The target is a HEPN family nuclease from Eubacteriales.

Target sequence: MEIKHFDKEFIERTKNIVQTQCKEDFEYDVTLLLNCMLGLVSLPTERTKAGQSLFKQECVNKLKNMGVIINSTDDDKTFRTVKNALSPMNIAPQNMDGVIDSIIIKDRRESSAPVHTELRFTVTQLKEFALFVADKHLERYANKITSKKK

Starting binder sequence: SERNPEELFYAMLILYSDYLKAMRKAAKKGKDDEVAERIEAKFRKKFRKVLKKFGMSDEEVDRYVDLLLGPQ

In silico complex, binder last:
Amino acid sequence: MEIKHFDKEFIERTKNIVQTQCKEDFEYDVTLLLNCMLGLVSLPTERTKAGQSLFKQECVNKLKNMGVIINSTDDDKTFRTVKNALSPMNIAPQNMDGVIDSIIIKDRRESSAPVHTELRFTVTQLKEFALFVADKHLERYANKITSKKK
Amino acid sequence: SERNPEELFYAMLILYSDYLKAMRKAAKKGKDDEVAERIEAKFRKKFRKVLKKFGMSDEEVDRYVDLLLGPQ
Repeated sequence: MEIKHFDKEFIERTKNIVQTQCKEDFEYDVTLLLNCMLGLVSLPTERTKAGQSLFKQECVNKLKNMGVIINSTDDDKTFRTVKNALSPMNIAPQNMDGVIDSIIIKDRRESSAPVHTELRFTVTQLKEFALFVADKHLERYANKITSKKK
Repeated sequence: SERNPEELFYAMLILYSDYLKAMRKAAKKGKDDEVAERIEAKFRKKFRKVLKKFGMSDEEVDRYVDLLLGPQ
């Protein structure tokens, strides 16, 4: 791996994993899929405030359009909940017959505070969202390359 | 021994987060490819240990780690 291009290579590899390897009937596939989705969402590819705001808007709109269950009307809290969900305290897998079939991501002000935002993903929604985020990242890299050449 | 899918789930989440942080830190500091290879080798061992603890065969472990971190 070329460390200079880690972010781009990570996005490309992770997209390929989501497209080709994740199956809903294998519990390790859901763990892999969630790691892929969270790695992609947490990736800070936008440096400008405008670009960050657009990325947030695109992600929240996608979550709503695909029917992710969201218990908040606050888009900033919704985005932060998924972007910063790299903690065991924030994520709960849901089992049906010993198979993880959905994921709950929660957010709260601090560990002792009540949950203020909760997102519920099906496995299909995790896959769909991961691919969406990967494509948005790749689009932005392509635009950066084009801009430099001009 | 019984495997707990939730324990594996959380162990993998933490370890993957640590891997991403290490690689991104190395990239940000302008470290060379040798450093990146050492980090990947380190985390490959860590992932392998966790997955085997939860009962995966050597073949399953190698496939999963190669998917997640890329082939060596």

All structures and effects on binding described here come from computation, not from experiment.

## Step 1: two glutamates

What happens with Glu6Gln in the binder's first helix and Glu40Ile in its second?

Predicted binding holds steady, so the starting design remains the parent sequence. Glu6 rests against target Pro93 and hydrogen-bonds to Asn95, whereas Gln6 only grazes them, suggesting that these contacts contribute little. Either residue at position 40 just brushes target Met1.

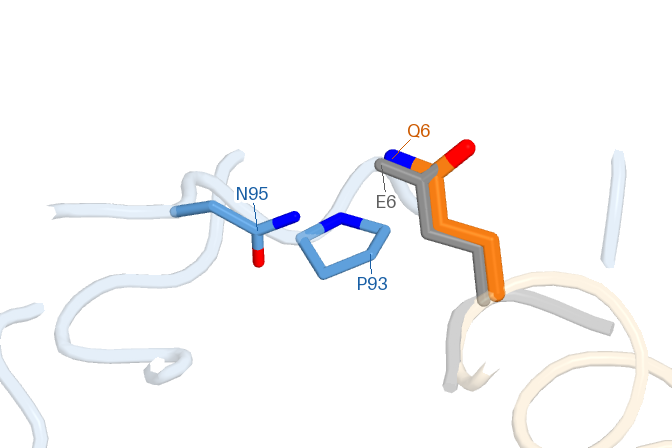
Glu6Gln near target Pro93 and Asn95, with the old side chain gray, the new one orange and target residues blue. These views use one predicted model apiece and draw its polar contacts as dashes; the description keeps to bonds found in a majority of the models.

## Step 2: along the first helix

How does the binder respond to Phe9Ile, Met12Lys and Tyr16Arg?

The modelled interaction is about as strong as before. The smaller Ile9 keeps target Thr31 and Pro93 but loses Leu34, Ile91 and Ile103. Lys12's backbone hydrogen-bonds to target Asn35, and Arg16 to Thr14 and Asn35, which may offset the lost packing.

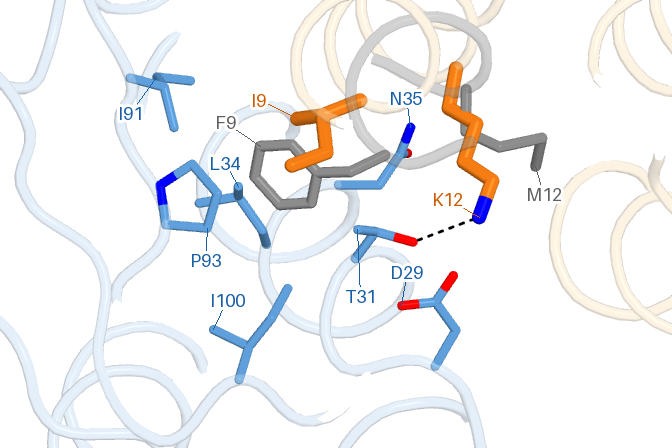
Phe9Ile and Met12Lys with target Thr31, Leu34, Asn35, Ile91 and Pro93.

## Step 3: the connecting loops

Do the loop mutations Lys31Tyr and Met56Arg matter?

Expected affinity hardly moves. Tyr31, like the lysine, only skims target Ile3. Arg56 gives up methionine's packing against target Tyr28, a contact that appears dispensable.

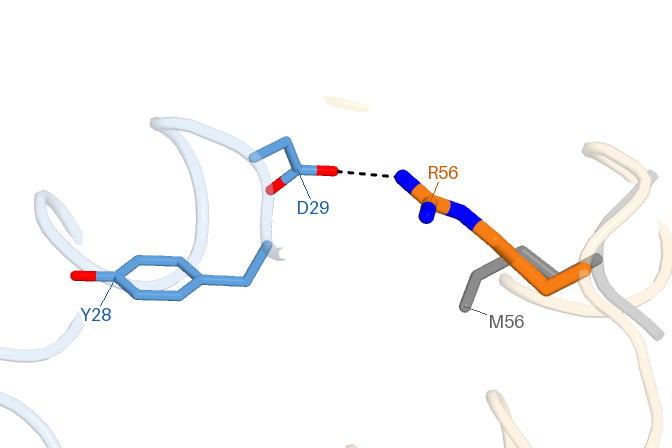
Met56Arg beside target Tyr28 and Asp29.

## Step 4: an amide and an acid

What follows from Leu13Gln in the first helix and Asp32Glu in the next loop?

Binding is predicted to stay level. Position 13 trades target Ile91 for Leu38 and Leu86, and the glutamine hydrogen-bonds to the backbone of Ala85, plausibly accommodating its polar tip. Binder residue 32 still scarcely reaches target Ile3.

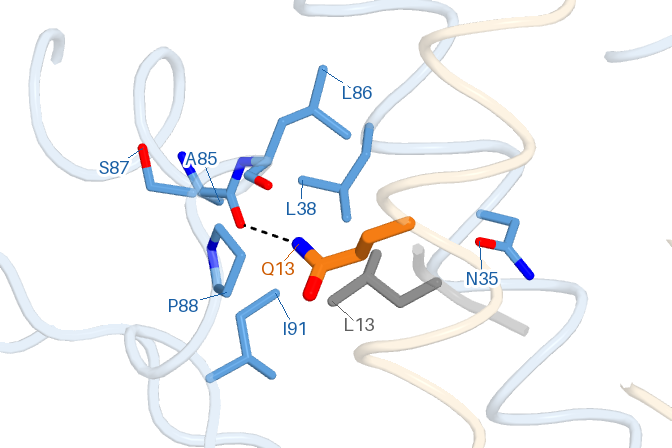
Leu13Gln among target Leu38, Ala85, Leu86 and Ile91.

## Step 5: aromatic rings

How do Tyr10Phe, Tyr16Trp and Leu69Phe fare together?

They make an equally good predicted binder. Lacking a hydroxyl, Phe10 loses the hydrogen bond to target Ile91's backbone but lies against Pro88, Ile91 and Pro93. Trp16 preserves packing on target Phe10 and Asn35 and bonds to the latter's backbone. Residue 69 binds target Arg13 through its own backbone, so that bond survives.

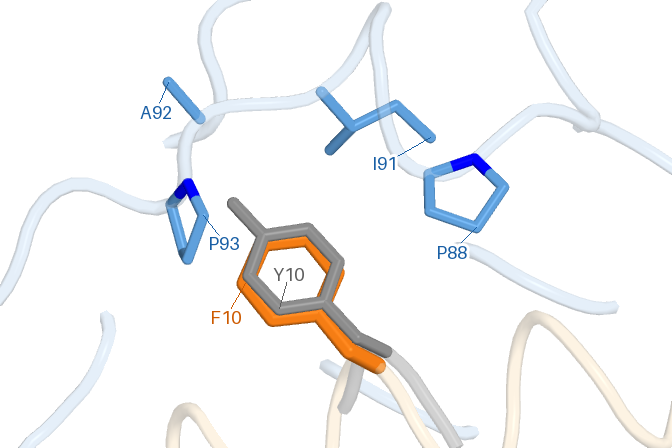
Tyr10Phe with target Pro88, Ile91 and Pro93.

## Step 6: two tyrosines

What do Tyr10Met and Tyr19Val do in the first helix?

The pair is predicted to diminish binding, and no reliable bound arrangement emerges. In the parent sequence, Tyr10 engages target Ile91 and Pro93, while Tyr19 hydrogen-bonds to target Arg13. Losing either ring could be responsible.

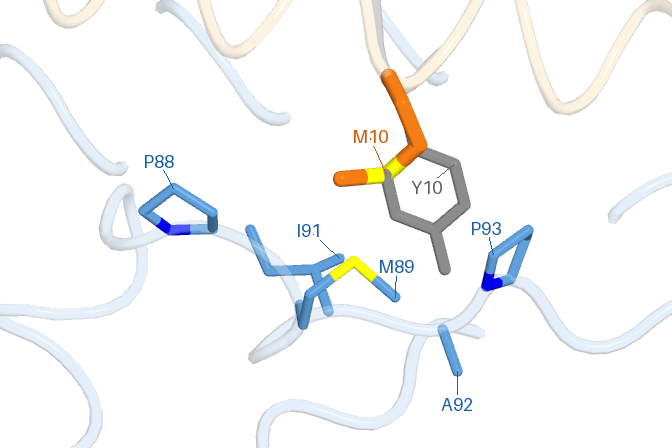
Tyr10Met near target Ile91 and Pro93.

## Step 7: side-chain size

What comes of Leu8Val and Met12Thr in the first helix, with Leu67Phe in the third?

No real change in affinity is expected. Val8 still meets target Tyr28, Thr12 exchanges packing on Thr31 for a hydrogen bond to Asn35, and Phe67 shifts from Gln21 to the hydrophobic Ile17 and Leu32. Binder Phe9 and Tyr10 lose some packing, so gains and losses may cancel.

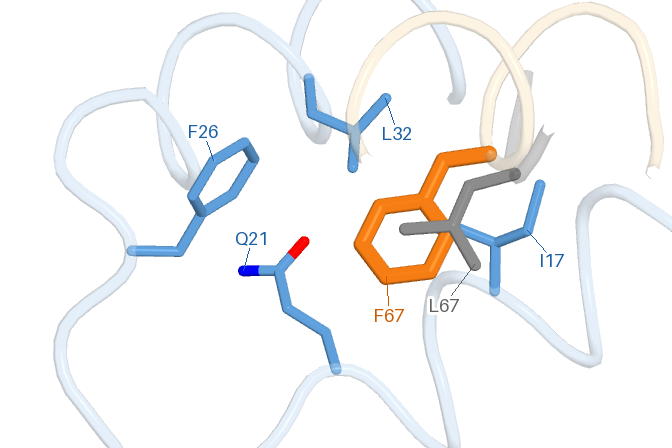
Leu67Phe with target Ile17, Gln21 and Leu32.

## Step 8: first and third helices

What is the effect of Tyr19His, Leu20Met and Tyr64Lys?

The modelled interaction gets much weaker, and the binder's placement becomes uncertain. The original residues bond to target Arg13, pack against Phe10 and engage Leu32, respectively. A flexible, charged lysine seems a poor substitute for a ring lying on leucine, although no mutation is tested alone.

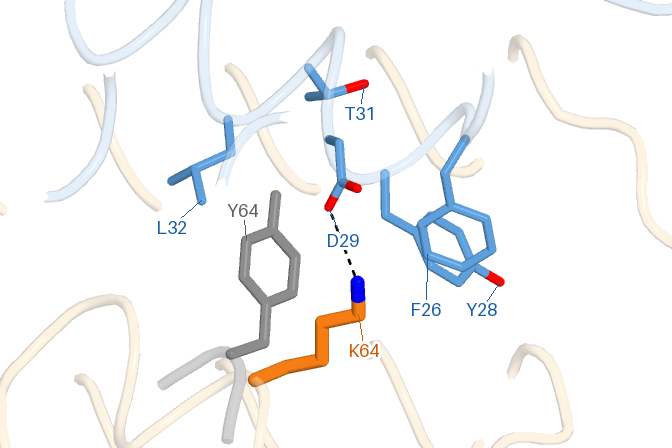
Tyr64Lys among target Phe26, Tyr28, Thr31 and Leu32.

## Step 9: late in the first helix

Do Arg24His and Ala27Trp change the outcome?

Predicted binding is essentially unaltered. His24 keeps target Phe6 and Leu43 but loses Pro44 and the salt bridge to Asp7. The bulky Trp27 reaches beyond target Ile3 to Phe6, Asp7 and Pro44, perhaps compensating.

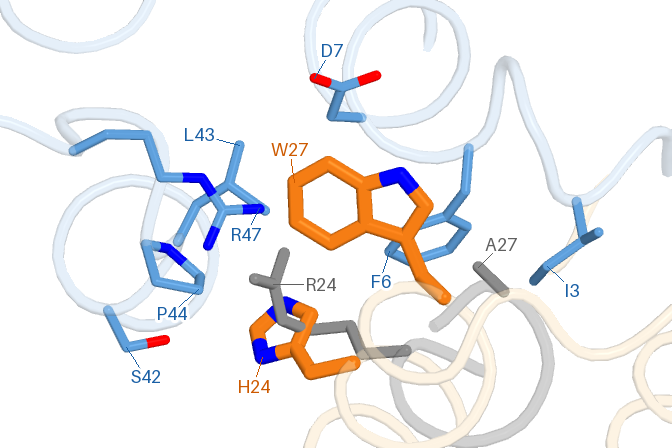
Arg24His and Ala27Trp with target Ile3, Phe6, Asp7, Leu43 and Pro44.

## Step 10: from helix into loop

What results from Ala27Ser, Lys31Glu and Asp32Ser?

The combination is expected to enhance affinity and becomes the parent sequence. Ser27 retains alanine's contact with target Ile3 and adds a hydrogen bond to its backbone, an exposed partner suited to a small hydroxyl. Binder residues 31 and 32 remain marginal, and Leu67 leaves target Gln21. The new bond is a plausible cause, but its effect is not isolated.

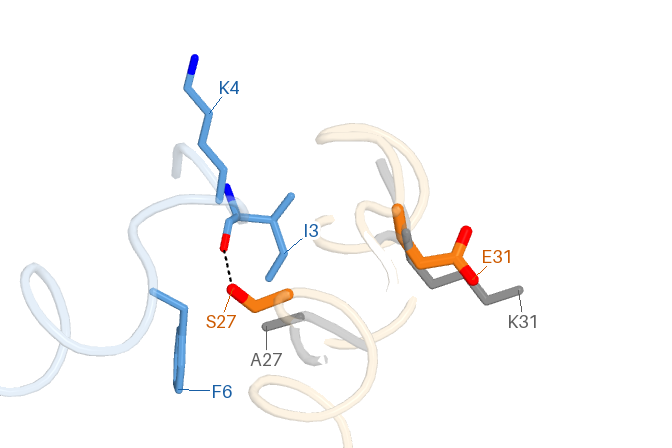
Ala27Ser and Lys31Glu near target Ile3, Lys4 and Phe6.

## Step 11: positions 14 and 33

How does the binder take Ile14Phe in the first helix and Asp33Asn in the second?

Its modelled interaction stays about the same. Phe14 rests on target Pro88 as isoleucine does. Asn33 keeps the bond to target Ile3's backbone and adds packing and a hydrogen bond with Glu2, without evident benefit.

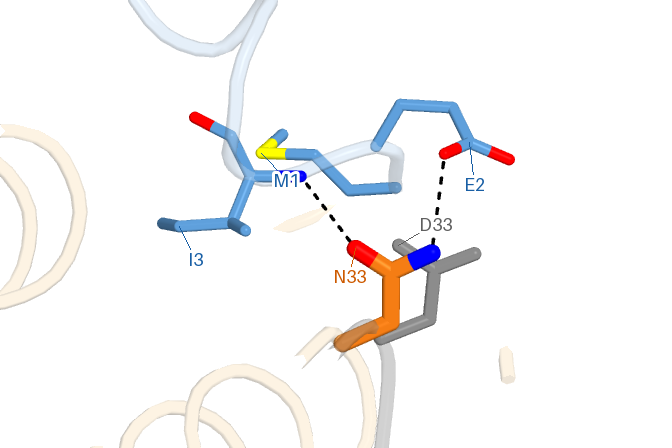
Asp33Asn beside target Met1, Glu2 and Ile3.

## Step 12: the middle of the first helix

What about Met12Tyr with Ile14Leu?

Expected affinity is much as before. Position 12 moves from target Thr31 to Asn35, while position 14 leaves Pro88 and just brushes Leu86. Binder Arg63 gains a salt bridge to target Glu24 as Tyr19 loses its bond to Arg13, possibly an even trade.

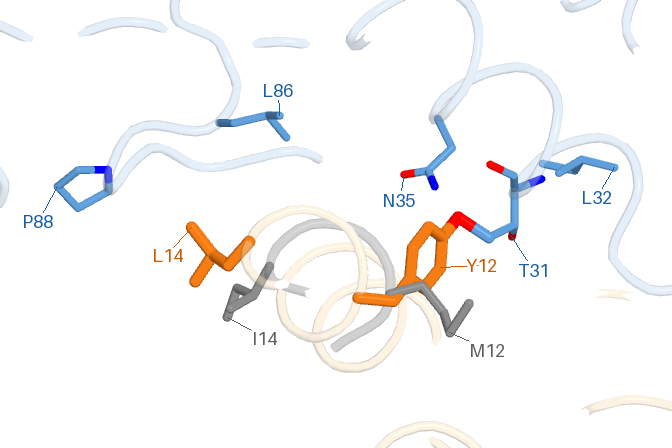
Met12Tyr and Ile14Leu with target Thr31, Asn35, Leu86 and Pro88.

## Step 13: branched side chains

What do Met23Leu in the first helix and Glu31Ile in the loop bring?

The result is a far poorer predicted binder, with no trustworthy docked structure. Met23 fits against target Met1, Ile3 and Phe6, where branched leucine may fit less easily than flexible methionine. Position 31 hardly meets the target, making Leu23 the likelier cause, though an effect of Ile31 on the loop remains possible.

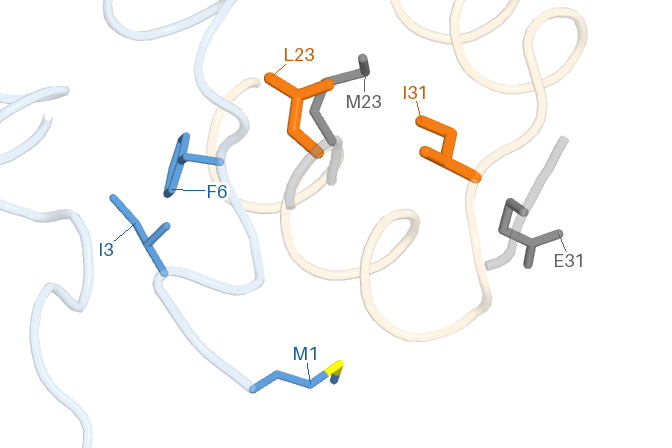
Met23Leu and Glu31Ile near target Met1, Ile3 and Phe6.

## Step 14: asparagine and proline

How do Met12Asn and Ile14Pro play out in the first helix?

They are predicted to boost binding greatly, and both enter the parent sequence. Asn12 replaces packing on target Thr31 with a hydrogen bond to Asn35, a natural pairing of amides. Pro14 has no lasting target contact, and binder Tyr64 loses its bond to target Leu32's backbone.

These contacts do not explain so large a gain, since Thr12 also bonds to Asn35 in step 7 without improvement. Proline might reshape the helix, but that is conjecture.

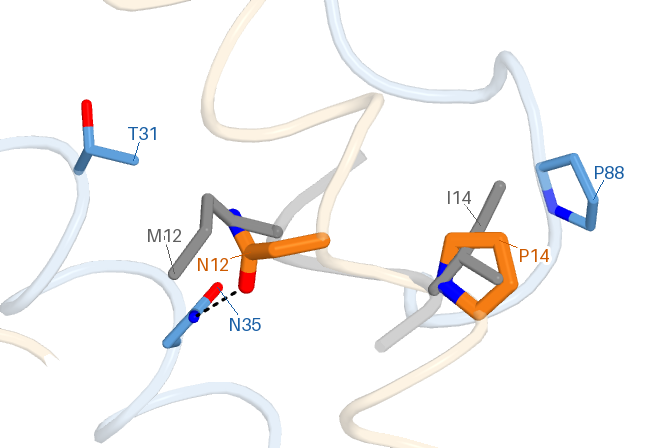
Met12Asn and Ile14Pro with target Thr31, Asn35 and Pro88.

## Step 15: across the first helix

What happens with Glu6Lys, Tyr16Asn and Leu20Ile?

Predicted binding shows no clear shift. Lys6 disengages from target Pro93, and the shorter Asn16 keeps Asn35 but loses Phe10, which Ile20 still covers. New packing of binder Leu13 on target Leu34, and of Tyr19 on Phe6, may make up the difference.

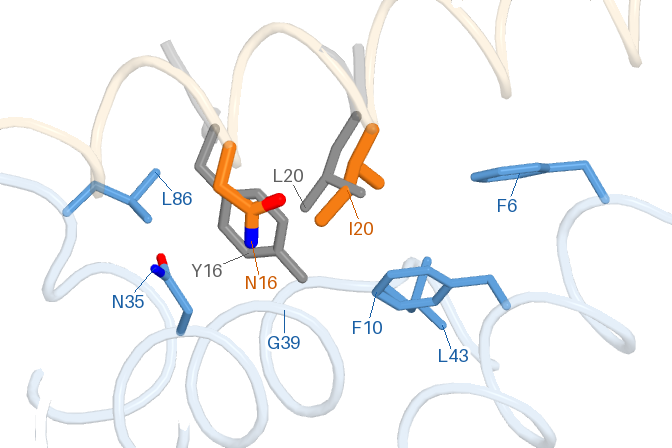
Leu20Ile and Tyr16Asn with target Phe6, Phe10 and Asn35.

## Step 16: loop and third helix

Do Glu31Met and Arg63Lys make a difference?

The variant is a comparable predicted binder. Met31 remains at the fringe of target Ile3. Lys63 keeps arginine's packing on target Phe26 but loses the hydrogen bond to Gln21 and salt bridge to Asp25, suggesting that those polar links add little.

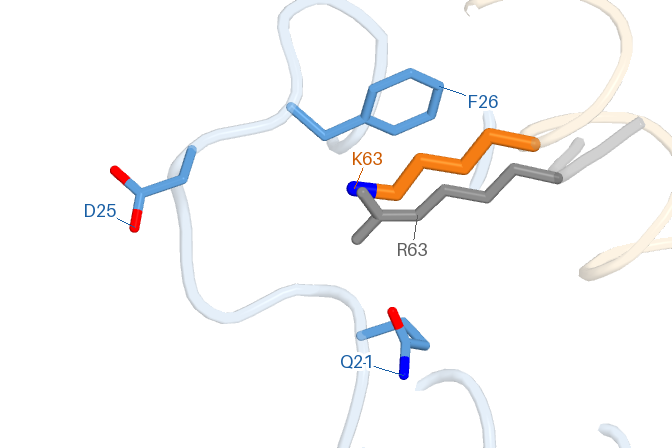
Arg63Lys near target Gln21, Asp25 and Phe26.

## Step 17: positions 20 and 60

What is the result of Leu20Ile in the first helix with Glu60Met in the third?

The modelled interaction gets stronger, making this the parent sequence. Ile20 packs on target Phe10 just as leucine does. Met60 keeps contact with target Phe26 and Tyr28 while removing a negative charge near Glu27. Less repulsion and a more hydrophobic partner for the rings probably help, though Ile20 may contribute too.

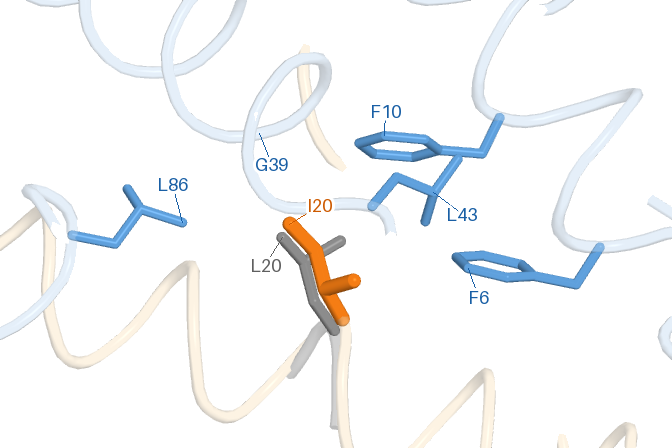
Leu20Ile with target Phe6, Phe10 and Leu43.

## Step 18: near the termini

How do Asn4Asp and Pro71Lys affect the binder?

They are expected to reduce affinity. Neither loop position has a stable target contact before or after, so the contacts leave this result unexplained.

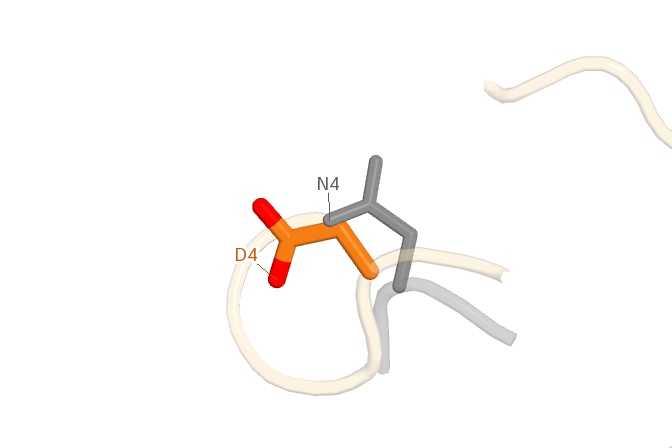
Asn4Asp, with no target residue close enough to be drawn.

## Step 19: redistributing bulk

What follows from Tyr10Val and Leu13Trp in the first helix?

Together they are predicted to diminish binding. Val10 touches target Pro88 instead of Met89. Trp13 loses target Leu34 but adds Gly39 and a bond to Leu86's backbone. Meanwhile, binder Phe9 loses target Thr31, Pro93 and Ile103, suggesting that the redistributed bulk unseats this part of the helix.

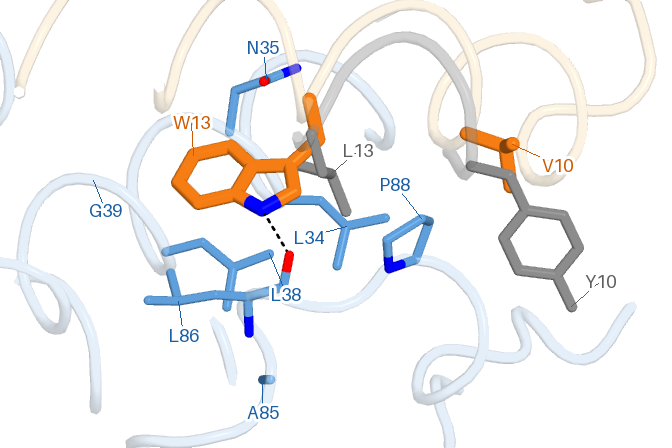
Leu13Trp and Tyr10Val with target Leu34, Leu38, Gly39, Leu86 and Pro88.

## What the target favors

The best design comes from step 17 and is a far better predicted binder than the start, with a confidently modelled interface. It carries Met12Asn, Ile14Pro, Leu20Ile, Ala27Ser, Lys31Glu, Asp32Ser and Glu60Met.

Final binder sequence: SERNPEELFYANLPLYSDYIKAMRKASKKGESDEVAERIEAKFRKKFRKVLKKFGMSDEMVDRYVDLLLGPQ

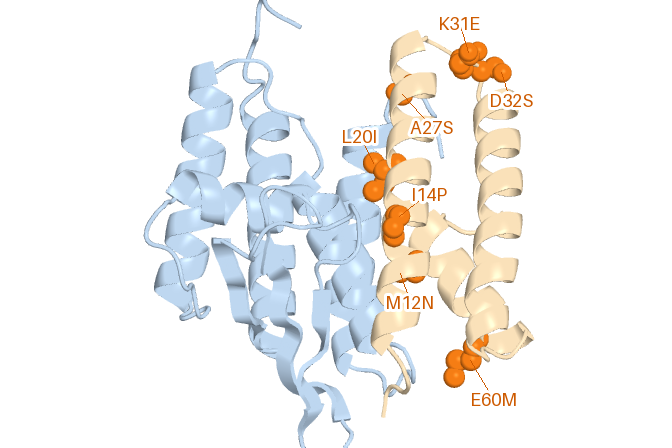
The final complex, with the target pale blue, the binder pale orange and side chains that differ from the start as orange spheres.

The predictions favor a largely hydrophobic first helix. Binder Phe9 covers target Leu34, Ile91, Pro93 and Ile103, Leu13 meets Leu38 and Leu86, Tyr16 and Ile20 share target Phe10, and Met23 lies against Ile3 and Phe6. In the third helix, they favor uncharged Met60 and aromatic Tyr64 against target Phe26 and Tyr28.

Polar groups appear best placed where they have partners: binder Asn12 with target Asn35, Ser27 and Asp33 with Ile3's backbone, and Arg24 with Asp7, although that salt bridge seems replaceable. Asn12 is favored together with Pro14, whose role remains unclear.

Judging from mutations made in combination, the predictions argue against losing the rings at binder positions 10, 19 and 64, against leucine at 23 or tryptophan at 13, and against pairing Asp4 with Lys71. They also favor keeping acidic side chains away from target Glu27.